Mutating an antibody Fv against a Xenorhabdus fimbrial operon regulator

The target, a fimbrial operon regulator from Xenorhabdus: MNKNLSIAIGNRIRMRRRVLKLSMLSLSKSIGVSQPQLLRCEKGVRQISAAQLFRIAIVLDTPLEWFFTDCFLYFGDVAIPKKTIKNECMH

The starting Fv: VH: QVQLVQSGAEVKKPGSSVKVSCKASGGSKILRGVSWVRQAPGQGLEWMGGIRRLLDIINYAQKFQGRVTITADESTSTAYMELSSLRSEDTAVYYCARKDPGTNGLAFWGQGTLVTVSS VL: DIQMTQSPSSLSASVGDRVTITCRASQSTDLMVNWYQQKPGKAPKLLIYAASFLLSGVPSRFSGSGSGTDFTLTISSLQPEDFATYYCQQYQLTISTFGQGTKVEIK

Structure prediction before any mutation:
Amino acid sequence: MNKNLSIAIGNRIRMRRRVLKLSMLSLSKSIGVSQPQLLRCEKGVRQISAAQLFRIAIVLDTPLEWFFTDCFLYFGDVAIPKKTIKNECMH
Amino acid sequence: QVQLVQSGAEVKKPGSSVKVSCKASGGSKILRGVSWVRQAPGQGLEWMGGIRRLLDIINYAQKFQGRVTITADESTSTAYMELSSLRSEDTAVYYCARKDPGTNGLAFWGQGTLVTVSS
Amino acid sequence: DIQMTQSPSSLSASVGDRVTITCRASQSTDLMVNWYQQKPGKAPKLLIYAASFLLSGVPSRFSGSGSGTDFTLTISSLQPEDFATYYCQQYQLTISTFGQGTKVEIK
């Protein structure tokens, strides 16, 4: 279960929608869900299908990959690049 | 793959208006995500405005607010940019460009339209 | 509007050199930065989106990085076809802006 991933993605949807000054009504209509359903998606309580996220990315004028920016926080160090080590003491 | 074909070069007098067309052909003919970008001779790129991916939203750069009008005719798959009250500093190549759905970057560019404003 | 300031405005380099171009935004863009290449008489070409993602077909010698207000385009080993002008673009808000451009010339 990836509830933490749903929260990270949902937060990014909310952030982008608010920056672009789009209402929940406008976005929910564009992706075919009710406002309560969109609220649950933004809070990470409801999972978003890949097709819905793609449609959200188009409507929010945002690259699909951007919505996953914070997901690495929940996967630990799986994708930490060696470049980060150069700015710290060697282990 | 889509091609964006713009109207031909124009010579205009100061104080007049110009309307540049941009027709989408050869692929997806969607006009949502079309932006207008100009480039004066020897100068950099300047974003003028664009059609958001939501149908009824058009945004303009503050510099051009009140002088530029962007419209679209879906029946002919053609977007338009009209710039009014032309001055010599409006001499530039005017590009239409469309966003790539996946990247939000301007991936598809028209050939450019030279607009020369002179007495 | 968010202002984008590129540095340097021009540079001279030789084939094989590592080239670094920077953009500074007047306020945080939250990775909403694209990079473009433009050759004389041609329309710009998208290279990088969302600060660090290469467009399909762009050579791997191009890379983008940065966060907050500071962004960098790097060409790890300059090739003859890379002599061009490069632009950053922000799209954080509803109004987009370009940097003033960086001309990369042959030394």
């Amino acid at each position: 279960m990836n509830k933490n991933l749903s929260i990270a993605i949902g937060n990014r949807i909310r952030m982008r929608r608010r920056v672009l000054k789009l209402s929940m009504l406008s976005l929910s209509k564009s992706i075919g869900v009710s406002q309560p359903q969109l609220l649950r998606c933004e809070k990470g309580v409801r999972q978003i299908s890949a097709a819905q996220l793609f449609r959200i990315a188009i409507v929010l004028d945002t690259p699909l990959e951007w919505f996953f920016t914070d997901c690495f926080l929940y996967f630990g160090d799986v994708a930490i690049p060696k470049k980060t080590i150069k700015n710290e003491c060697m282990h | 793959q889509v091609q964006l074909v713009q109207s031909g070069a124009e010579v205009k007098k100061p104080g007049s208006s110009v309307k540049v067309s941009c027709k989408a052909s050869g692929g997806s003919k969607i006009l949502r995500g079309v932006s207008w970008v100009r480039q004066a001779p020897g100068q950099g790129l300047e974003w003028m405005g664009g059609i958001r991916r939501l149908l009824d939203i058009i945004n303009y750069a503050q510099k051009f607010q009140g002088r530029v009008t962007i419209t679209a005719d879906e029946s002919t798959s053609t977007a338009y940019m009209e710039l009014s009250s032309l001055r010599s500093e409006d001499t530039a190549v005017y590009y239409c460009a469309r966003k790539d759905p996946g990247t939000n970057g301007l991936a598809f560019w028209g050939q450019g339209t030279l607009v020369t404003v002179s007495s | 509007d968010i202002q984008m300031t590129q540095s340097p405005s021009s540079l001279s380099a030789s084939v094989g050199d590592r080239v670094t171009i920077t953009c500074r935004a007047s306020q945080s863009t939250d990775l909403m930065v694209n990079w473009y290449q433009q050759k004389p008489g041609k329309a710009p070409k998208l290279l990088i989106y969302a600060a660090s993602f290469l467009l399909s077909g762009v050579p791997s010698r191009f890379s983008g990085s940065g966060s907050g207000t500071d962004f960098t385009l790097t060409i790890s080993s300059l090739q003859p076809e890379d002599f061009a002008t490069y632009y950053c673009q922000q799209y954080q808000l509803t109004i987009s802006t370009f940097g003033q451009g960086t001309k990369v010339e042959i030394k």

The site includes the target's helical residues Arg12, Arg16, Val19, Leu20, Ile58, Val59, Glu65 and Trp66, and its loop residues Leu22, Asp61, Thr62 and Pro63. Initially, the heavy chain forms salt bridges with Asp61, while the light chain covers Arg16, Pro63, Glu65 and Trp66.

Every structure and binding outcome here is computed rather than measured. Numbering runs sequentially along each chain, following no antibody scheme. Binder residues are marked heavy-chain or light-chain, and unmarked residues are the target's. The starting Fv is the first lead.

1. Heavy-chain Arg52Ile accompanies light-chain Phe53Tyr. The arginine grazes Leu20 and Asp61, and the phenylalanine rests on Glu65. Placed in the current lead, the pair shifts predicted binding unfavorably and is dropped. No reliable pose emerges to explain why.

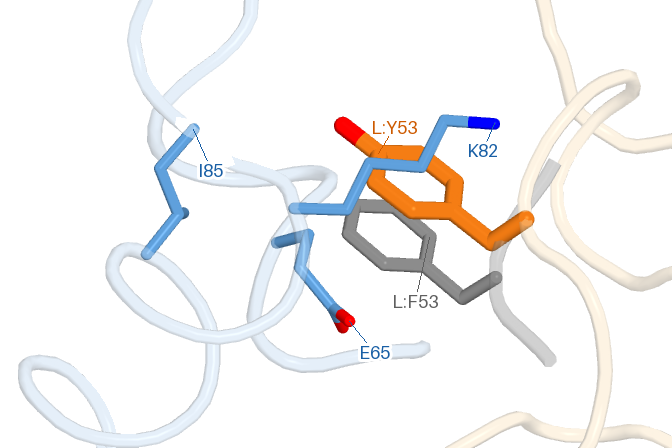
Light-chain Phe53Tyr near target Glu65, Lys82 and Ile85, with the old side chain gray, the new one orange and target residues blue. In every panel, a dashed line is a polar contact in that particular model; only those that persist from model to model count as bonds in the text.

2. Heavy-chain Thr103Ser joins light-chain Met32Phe/Gln92Tyr. The threonine skims Pro63, the methionine lies against Arg16, Thr62 and Trp66, and the glutamine's backbone hydrogen-bonds to Arg16. Taken together, they appear to favor modelled binding strongly, and this design becomes the current lead. The phenylalanine adds Pro63 and the tyrosine adds Val19, while the serine has no lasting contact. The rings probably cover more nonpolar surface, though no mutation is tested alone.

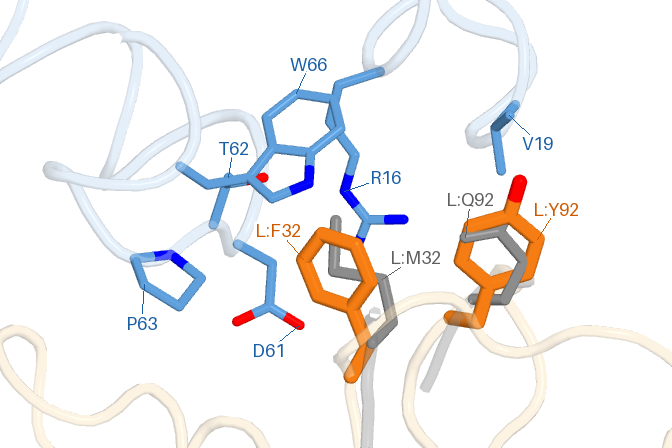
Light-chain Met32Phe/Gln92Tyr with target Arg16, Val19, Thr62, Pro63 and Trp66.

3. Heavy-chain Asn104Lys comes with light-chain Leu93Asn. The original asparagine contacts Asp61 and hydrogen-bonds to the Thr62 backbone, and the leucine brushes Val19 and Leu20. In predicted binding, the variant is on par with the current lead, which stays. The pose shifts, and the lysine trades the hydrogen bond for packing against Pro63, perhaps an even exchange.

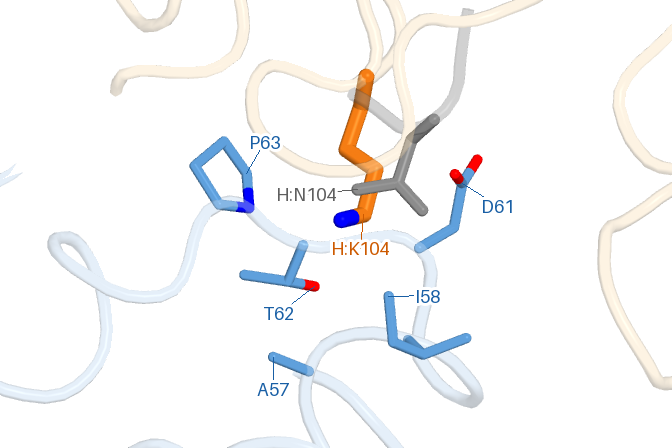
Heavy-chain Asn104Lys with target Asp61, Thr62 and Pro63.

4. Light-chain Asp30Ser/Tyr92Ile replaces a CDR-L1 aspartate hydrogen-bonded to Trp66 and the CDR-L3 tyrosine on Val19. Predicted affinity falls sharply relative to the current lead. The serine still bonds to Trp66, but the isoleucine misses Val19. Lost packing may be responsible, as may the lost negative charge.

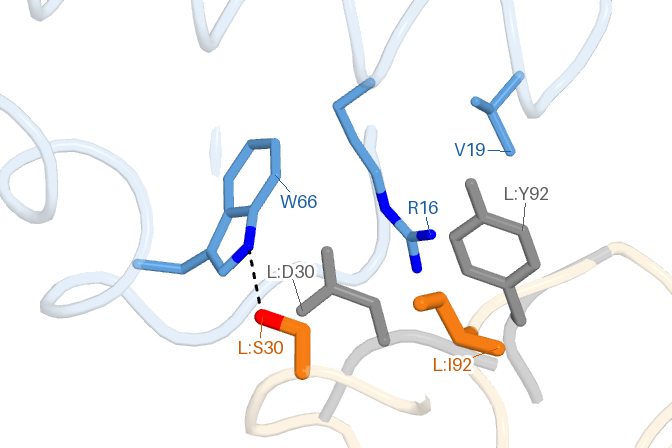
Light-chain Asp30Ser/Tyr92Ile with target Arg16, Val19 and Trp66.

5. Heavy-chain Arg52Lys/Asp100Leu/Asn104Lys changes an arginine now salt-bridged to Asp61, an aspartate without stable target contact, and the asparagine at Asp61 and Thr62. Placed in the current lead, they leave predicted binding about where it was and are not kept. The salt bridge goes, the leucine finds no partner, and heavy-chain Lys104 adds Pro63. That bridge seems dispensable here.

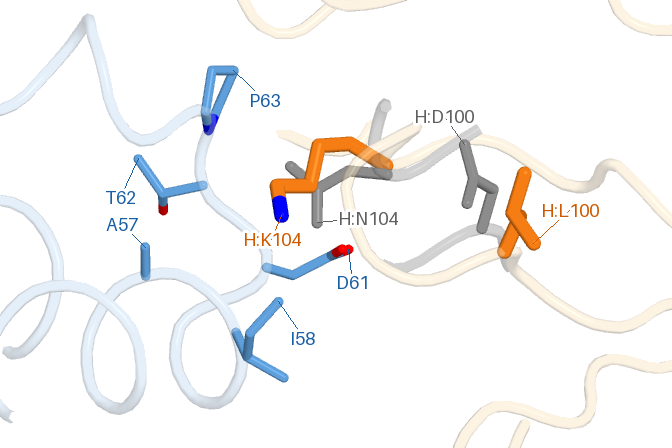
Heavy-chain Asp100Leu/Asn104Lys with target Ile58, Asp61, Thr62 and Pro63.

6. Heavy-chain Leu54Phe joins light-chain Tyr91Phe/Tyr92His. The old residues lie against Val59, Asp61 and Val19, respectively. As a set, the mutations appear to disfavor modelled binding strongly. Heavy-chain Phe54 gains Ile58, but light-chain Phe91 moves to Pro63 and loses its backbone bond to Arg16, and the histidine leaves Val19. A loosened CDR-L3 plausibly outweighs the gain.

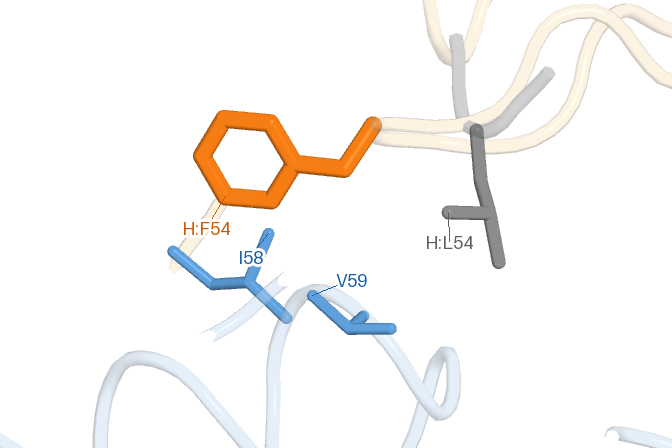
Heavy-chain Leu54Phe with target Ile58 and Val59, the old binder laid onto the new pose.

7. Heavy-chain Leu55Ile accompanies the light-chain reversion Phe32Met. The leucine grazes Ser26, and the phenylalanine contacts Arg16, Thr62, Pro63 and Trp66. The result is expected to be a binder inferior to the current lead. The isoleucine only brushes Leu22, and the methionine gives up Pro63, suggesting that the ring fills this spot better.

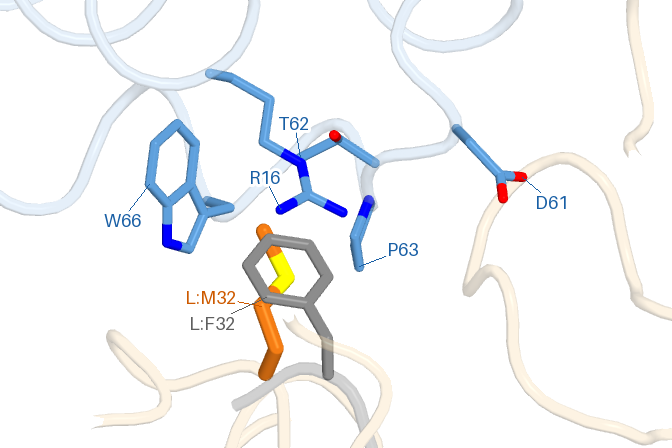
Light-chain Phe32Met with target Arg16, Thr62, Pro63 and Trp66.

8. Heavy-chain Arg52Lys/Asn104Lys again replaces the arginine bridging to Asp61 and the asparagine bonded to Thr62. Predicted affinity is maintained, and the current lead stays. Heavy-chain Lys52 makes only glancing contacts, while heavy-chain Lys104 stretches across Ile58, Asp61, Thr62 and Pro63. Broader packing may offset the lost polar bonds.

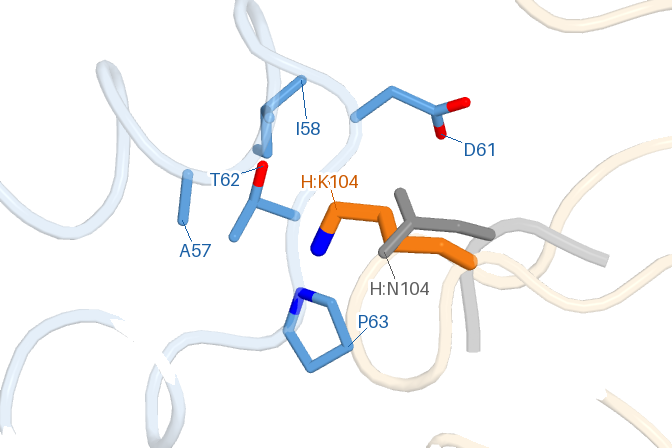
Heavy-chain Asn104Lys with target Ile58, Asp61, Thr62 and Pro63.

9. Light-chain Asp30Ser/Tyr91Trp alters the aspartate bonded to Trp66 and a tyrosine contacting Arg16 and Asp61. In the current lead, the pair shifts predicted binding very unfavorably. The model settles on no trustworthy pose, so crowding by the larger tryptophan is only a guess.

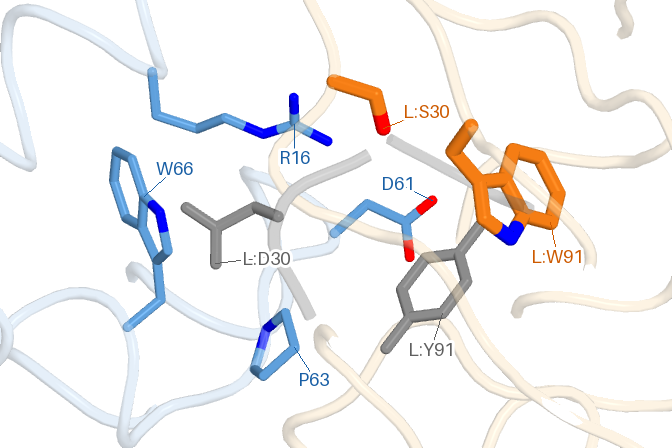
Light-chain Asp30Ser/Tyr91Trp with target Arg16, Asp61, Pro63 and Trp66.

10. Light-chain Leu31Ile/Tyr92His changes a leucine skimming Trp66 and the tyrosine on Val19. Together they appear to disfavor computed binding. The isoleucine now sits against Trp66, and the histidine keeps both Val19 and the backbone bond to Arg16, so the contacts do not explain the decline.

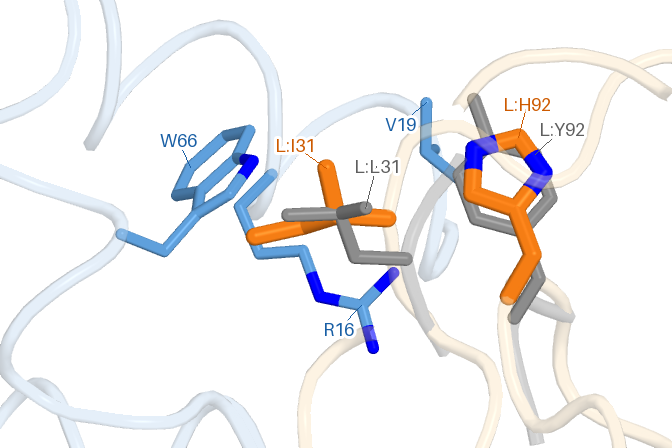
Light-chain Leu31Ile/Tyr92His with target Arg16, Val19 and Trp66.

11. Heavy-chain Ile57Thr joins light-chain Val33Leu/Tyr92Val. The isoleucine grazes Leu22, the original valine has no stable target contact, and the tyrosine covers Val19. In predicted binding, the variant is far inferior to the current lead. Light-chain Val92 misses Val19, light-chain Tyr91 loses its bond to Arg16, and light-chain Thr94 leaves Leu20. A short, branched residue may unseat the loop.

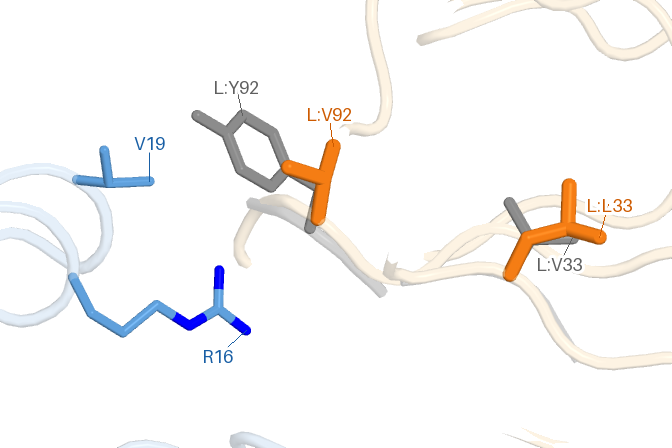
Light-chain Val33Leu/Tyr92Val with target Arg16 and Val19.

12. Heavy-chain Arg52Leu and light-chain Tyr92Val replace the arginine paired with Asp61 and the tyrosine on Val19. Against the current lead, predicted affinity decreases steeply. No dependable pose is available, though the result fits the earlier losses on replacing this tyrosine.

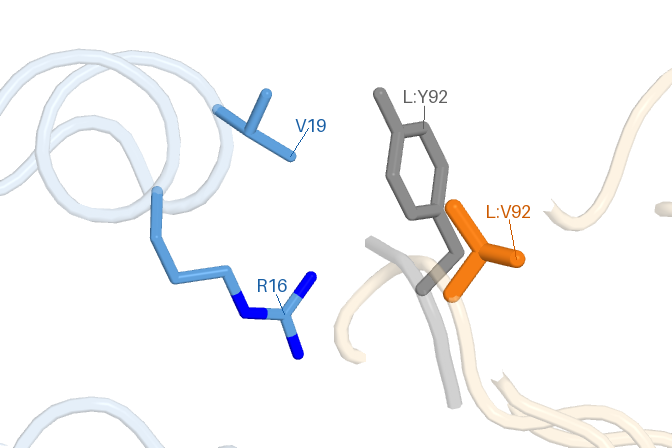
Light-chain Tyr92Val with target Arg16 and Val19.

13. Heavy-chain Pro101Met accompanies light-chain Tyr92Leu. The proline just reaches Ile58, and the tyrosine rests on Val19. Introduced into the current lead, they shift modelled binding unfavorably. Yet the methionine packs against target Phe54 and Ile58, and the leucine retains Val19. Contacts give no explanation, but proline's rigidity or tyrosine's ring may matter.

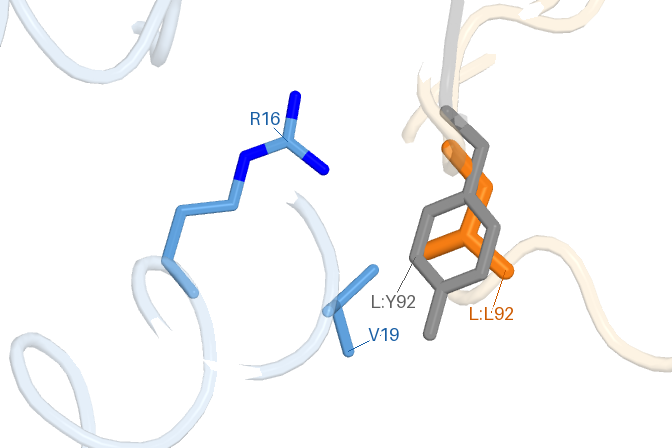
Light-chain Tyr92Leu with target Arg16 and Val19.

14. Heavy-chain Ile57Glu comes with light-chain Ala50Leu. The isoleucine brushes Leu22, and the CDR-L2 alanine touches Pro63. Taken together, they appear to favor predicted binding, and both enter the current lead. In a shifted pose, the leucine spans Pro63, Glu65 and Trp66, while the glutamate has no steady partner. The larger nonpolar side chain probably fills space that alanine leaves open, though its effect is not isolated.

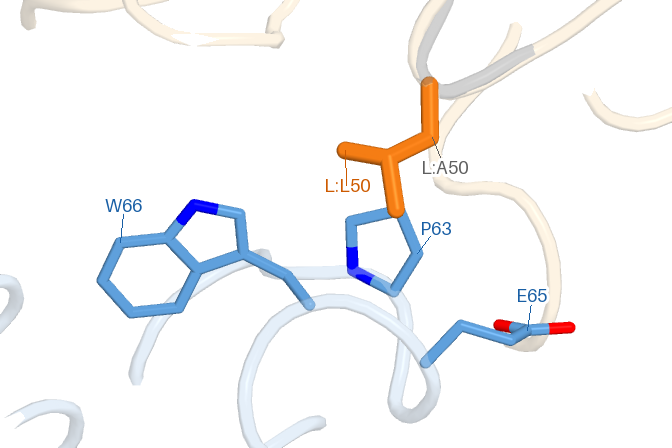
Light-chain Ala50Leu with target Pro63, Glu65 and Trp66, the old binder laid onto the new pose.

15. Light-chain Leu55Gln/Leu93Asn changes one leucine without lasting target contact and another skimming Val19 and Leu20. The variant is expected to bind on par with the current lead and is not kept. The polar replacements engage no further, suggesting that both positions are peripheral.

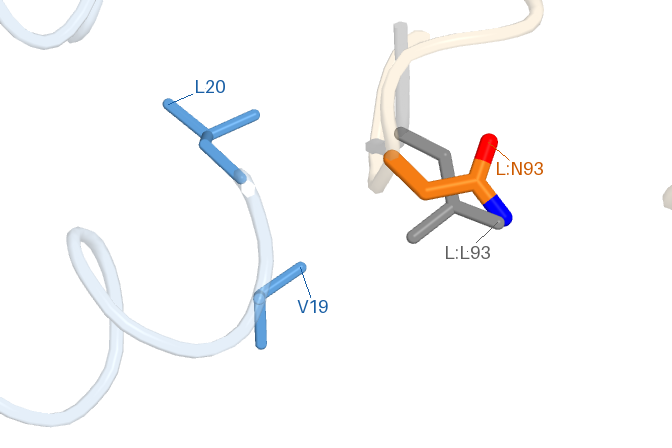
Light-chain Leu93Asn with target Val19 and Leu20.

16. Heavy-chain Arg52Lys joins light-chain Leu55Gln. The arginine now only grazes Leu20 and Asp61, and the leucine has no stable partner. Predicted affinity holds level, and the current lead stays. Neither new residue holds a target contact, and there was probably little to lose.

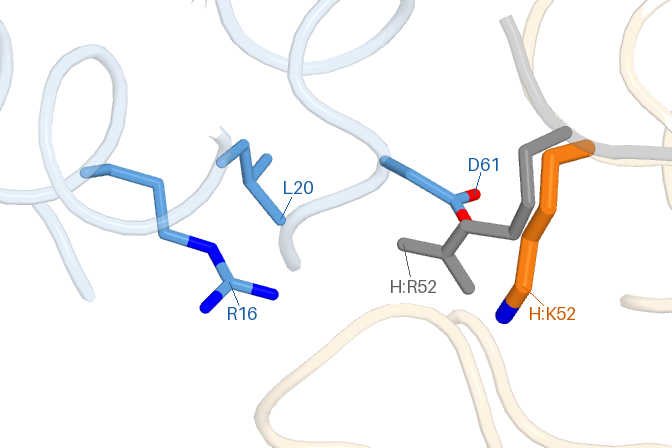
Heavy-chain Arg52Lys with target Arg16, Leu20 and Asp61.

17. Heavy-chain Asn104Lys accompanies light-chain Tyr91Thr. Both old residues lie against Pro63, the asparagine also bonding to the Asp61 backbone and the tyrosine's backbone to Arg16. Placed in the current lead, the pair shifts predicted binding favorably and is carried forward. The threonine keeps the Arg16 bond, while the lysine merely brushes Pro63. As the pose shifts, heavy-chain Ser103 hydrogen-bonds to Asp61, heavy-chain Lys99 packs against it, and heavy-chain Leu54 reaches Ile58. Since earlier variants with this lysine mutation were neutral, the smaller threonine may permit the reseating, alone or with the lysine.

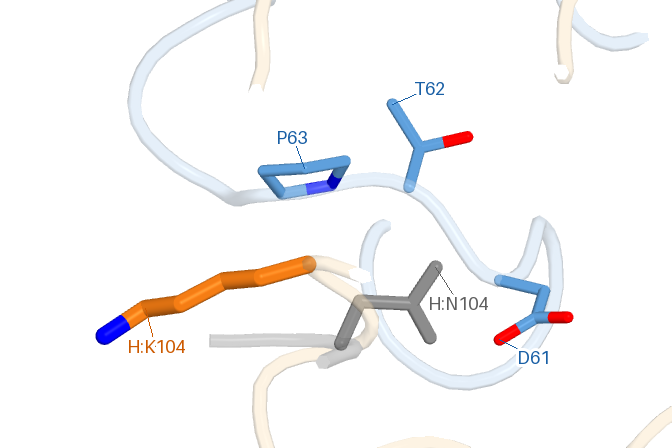
Heavy-chain Asn104Lys with target Asp61, Thr62 and Pro63.

18. Heavy-chain Arg52Lys/Glu57Thr replaces an arginine now hydrogen-bonded to the Leu20 backbone and a glutamate without steady contact. Together they appear binding-neutral in the model and are not kept. The lysine only skims Leu20 and the threonine stays unengaged, so neither old side chain seems essential.

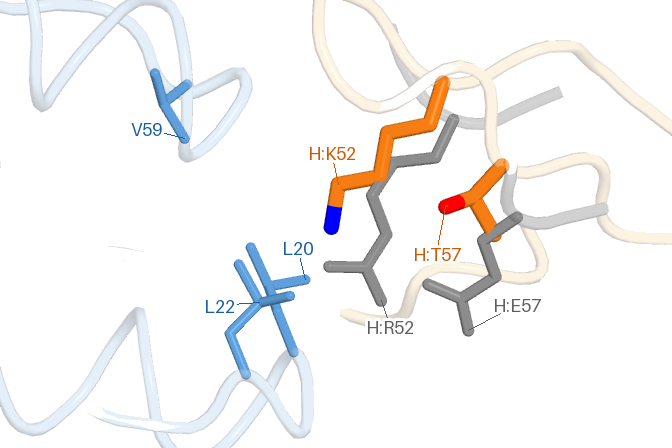
Heavy-chain Arg52Lys/Glu57Thr with target Leu20, Leu22 and Val59.

The best design is the lead from round 17, predicted to bind far better than the start. It carries heavy-chain Ile57Glu/Thr103Ser/Asn104Lys and light-chain Met32Phe/Ala50Leu/Tyr91Thr/Gln92Tyr.

Its sequence: VH: QVQLVQSGAEVKKPGSSVKVSCKASGGSKILRGVSWVRQAPGQGLEWMGGIRRLLDEINYAQKFQGRVTITADESTSTAYMELSSLRSEDTAVYYCARKDPGSKGLAFWGQGTLVTVSS VL: DIQMTQSPSSLSASVGDRVTITCRASQSTDLFVNWYQQKPGKAPKLLIYLASFLLSGVPSRFSGSGSGTDFTLTISSLQPEDFATYYCQQTYLTISTFGQGTKVEIK

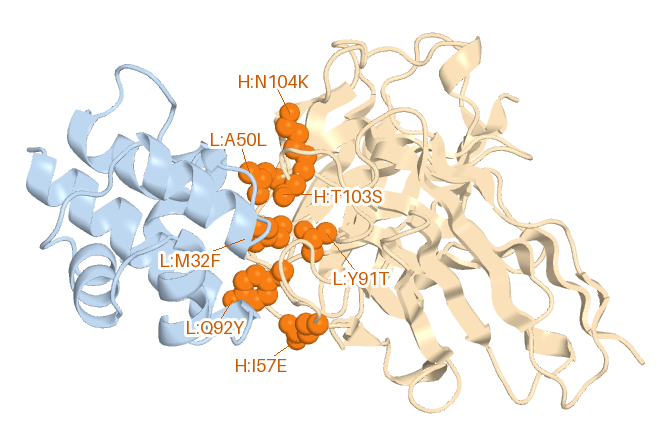
The whole final complex, target pale blue and binder pale orange, with side chains that differ from the start as orange spheres.

Against this target, the predictions favor nonpolar packing from the light chain: phenylalanine at 32 against Arg16, Thr62 and Trp66, leucine at 50 over Pro63 and Trp66, and tyrosine at 92 on Val19. Polar contacts frame this patch, with light-chain Asp30 at Arg12 and Trp66, light-chain Tyr49 at Glu65, and the backbone of light-chain 91 and 92 at Arg16. The small light-chain Thr91 is favored alongside heavy-chain Lys104. Heavy-chain Lys99 and Ser103 offer Asp61 a positive charge and a hydrogen bond, while heavy-chain Leu54 covers Ile58 and Val59.

The predictions disfavor every variant that replaces light-chain Tyr92. They also disfavor those with serine at light-chain 30, phenylalanine or tryptophan at light-chain 91, or isoleucine or leucine at heavy-chain 52, where lysine is tolerated. Each of these changes comes with other mutations, so the repeated losses at light-chain 92 are the firmest warning.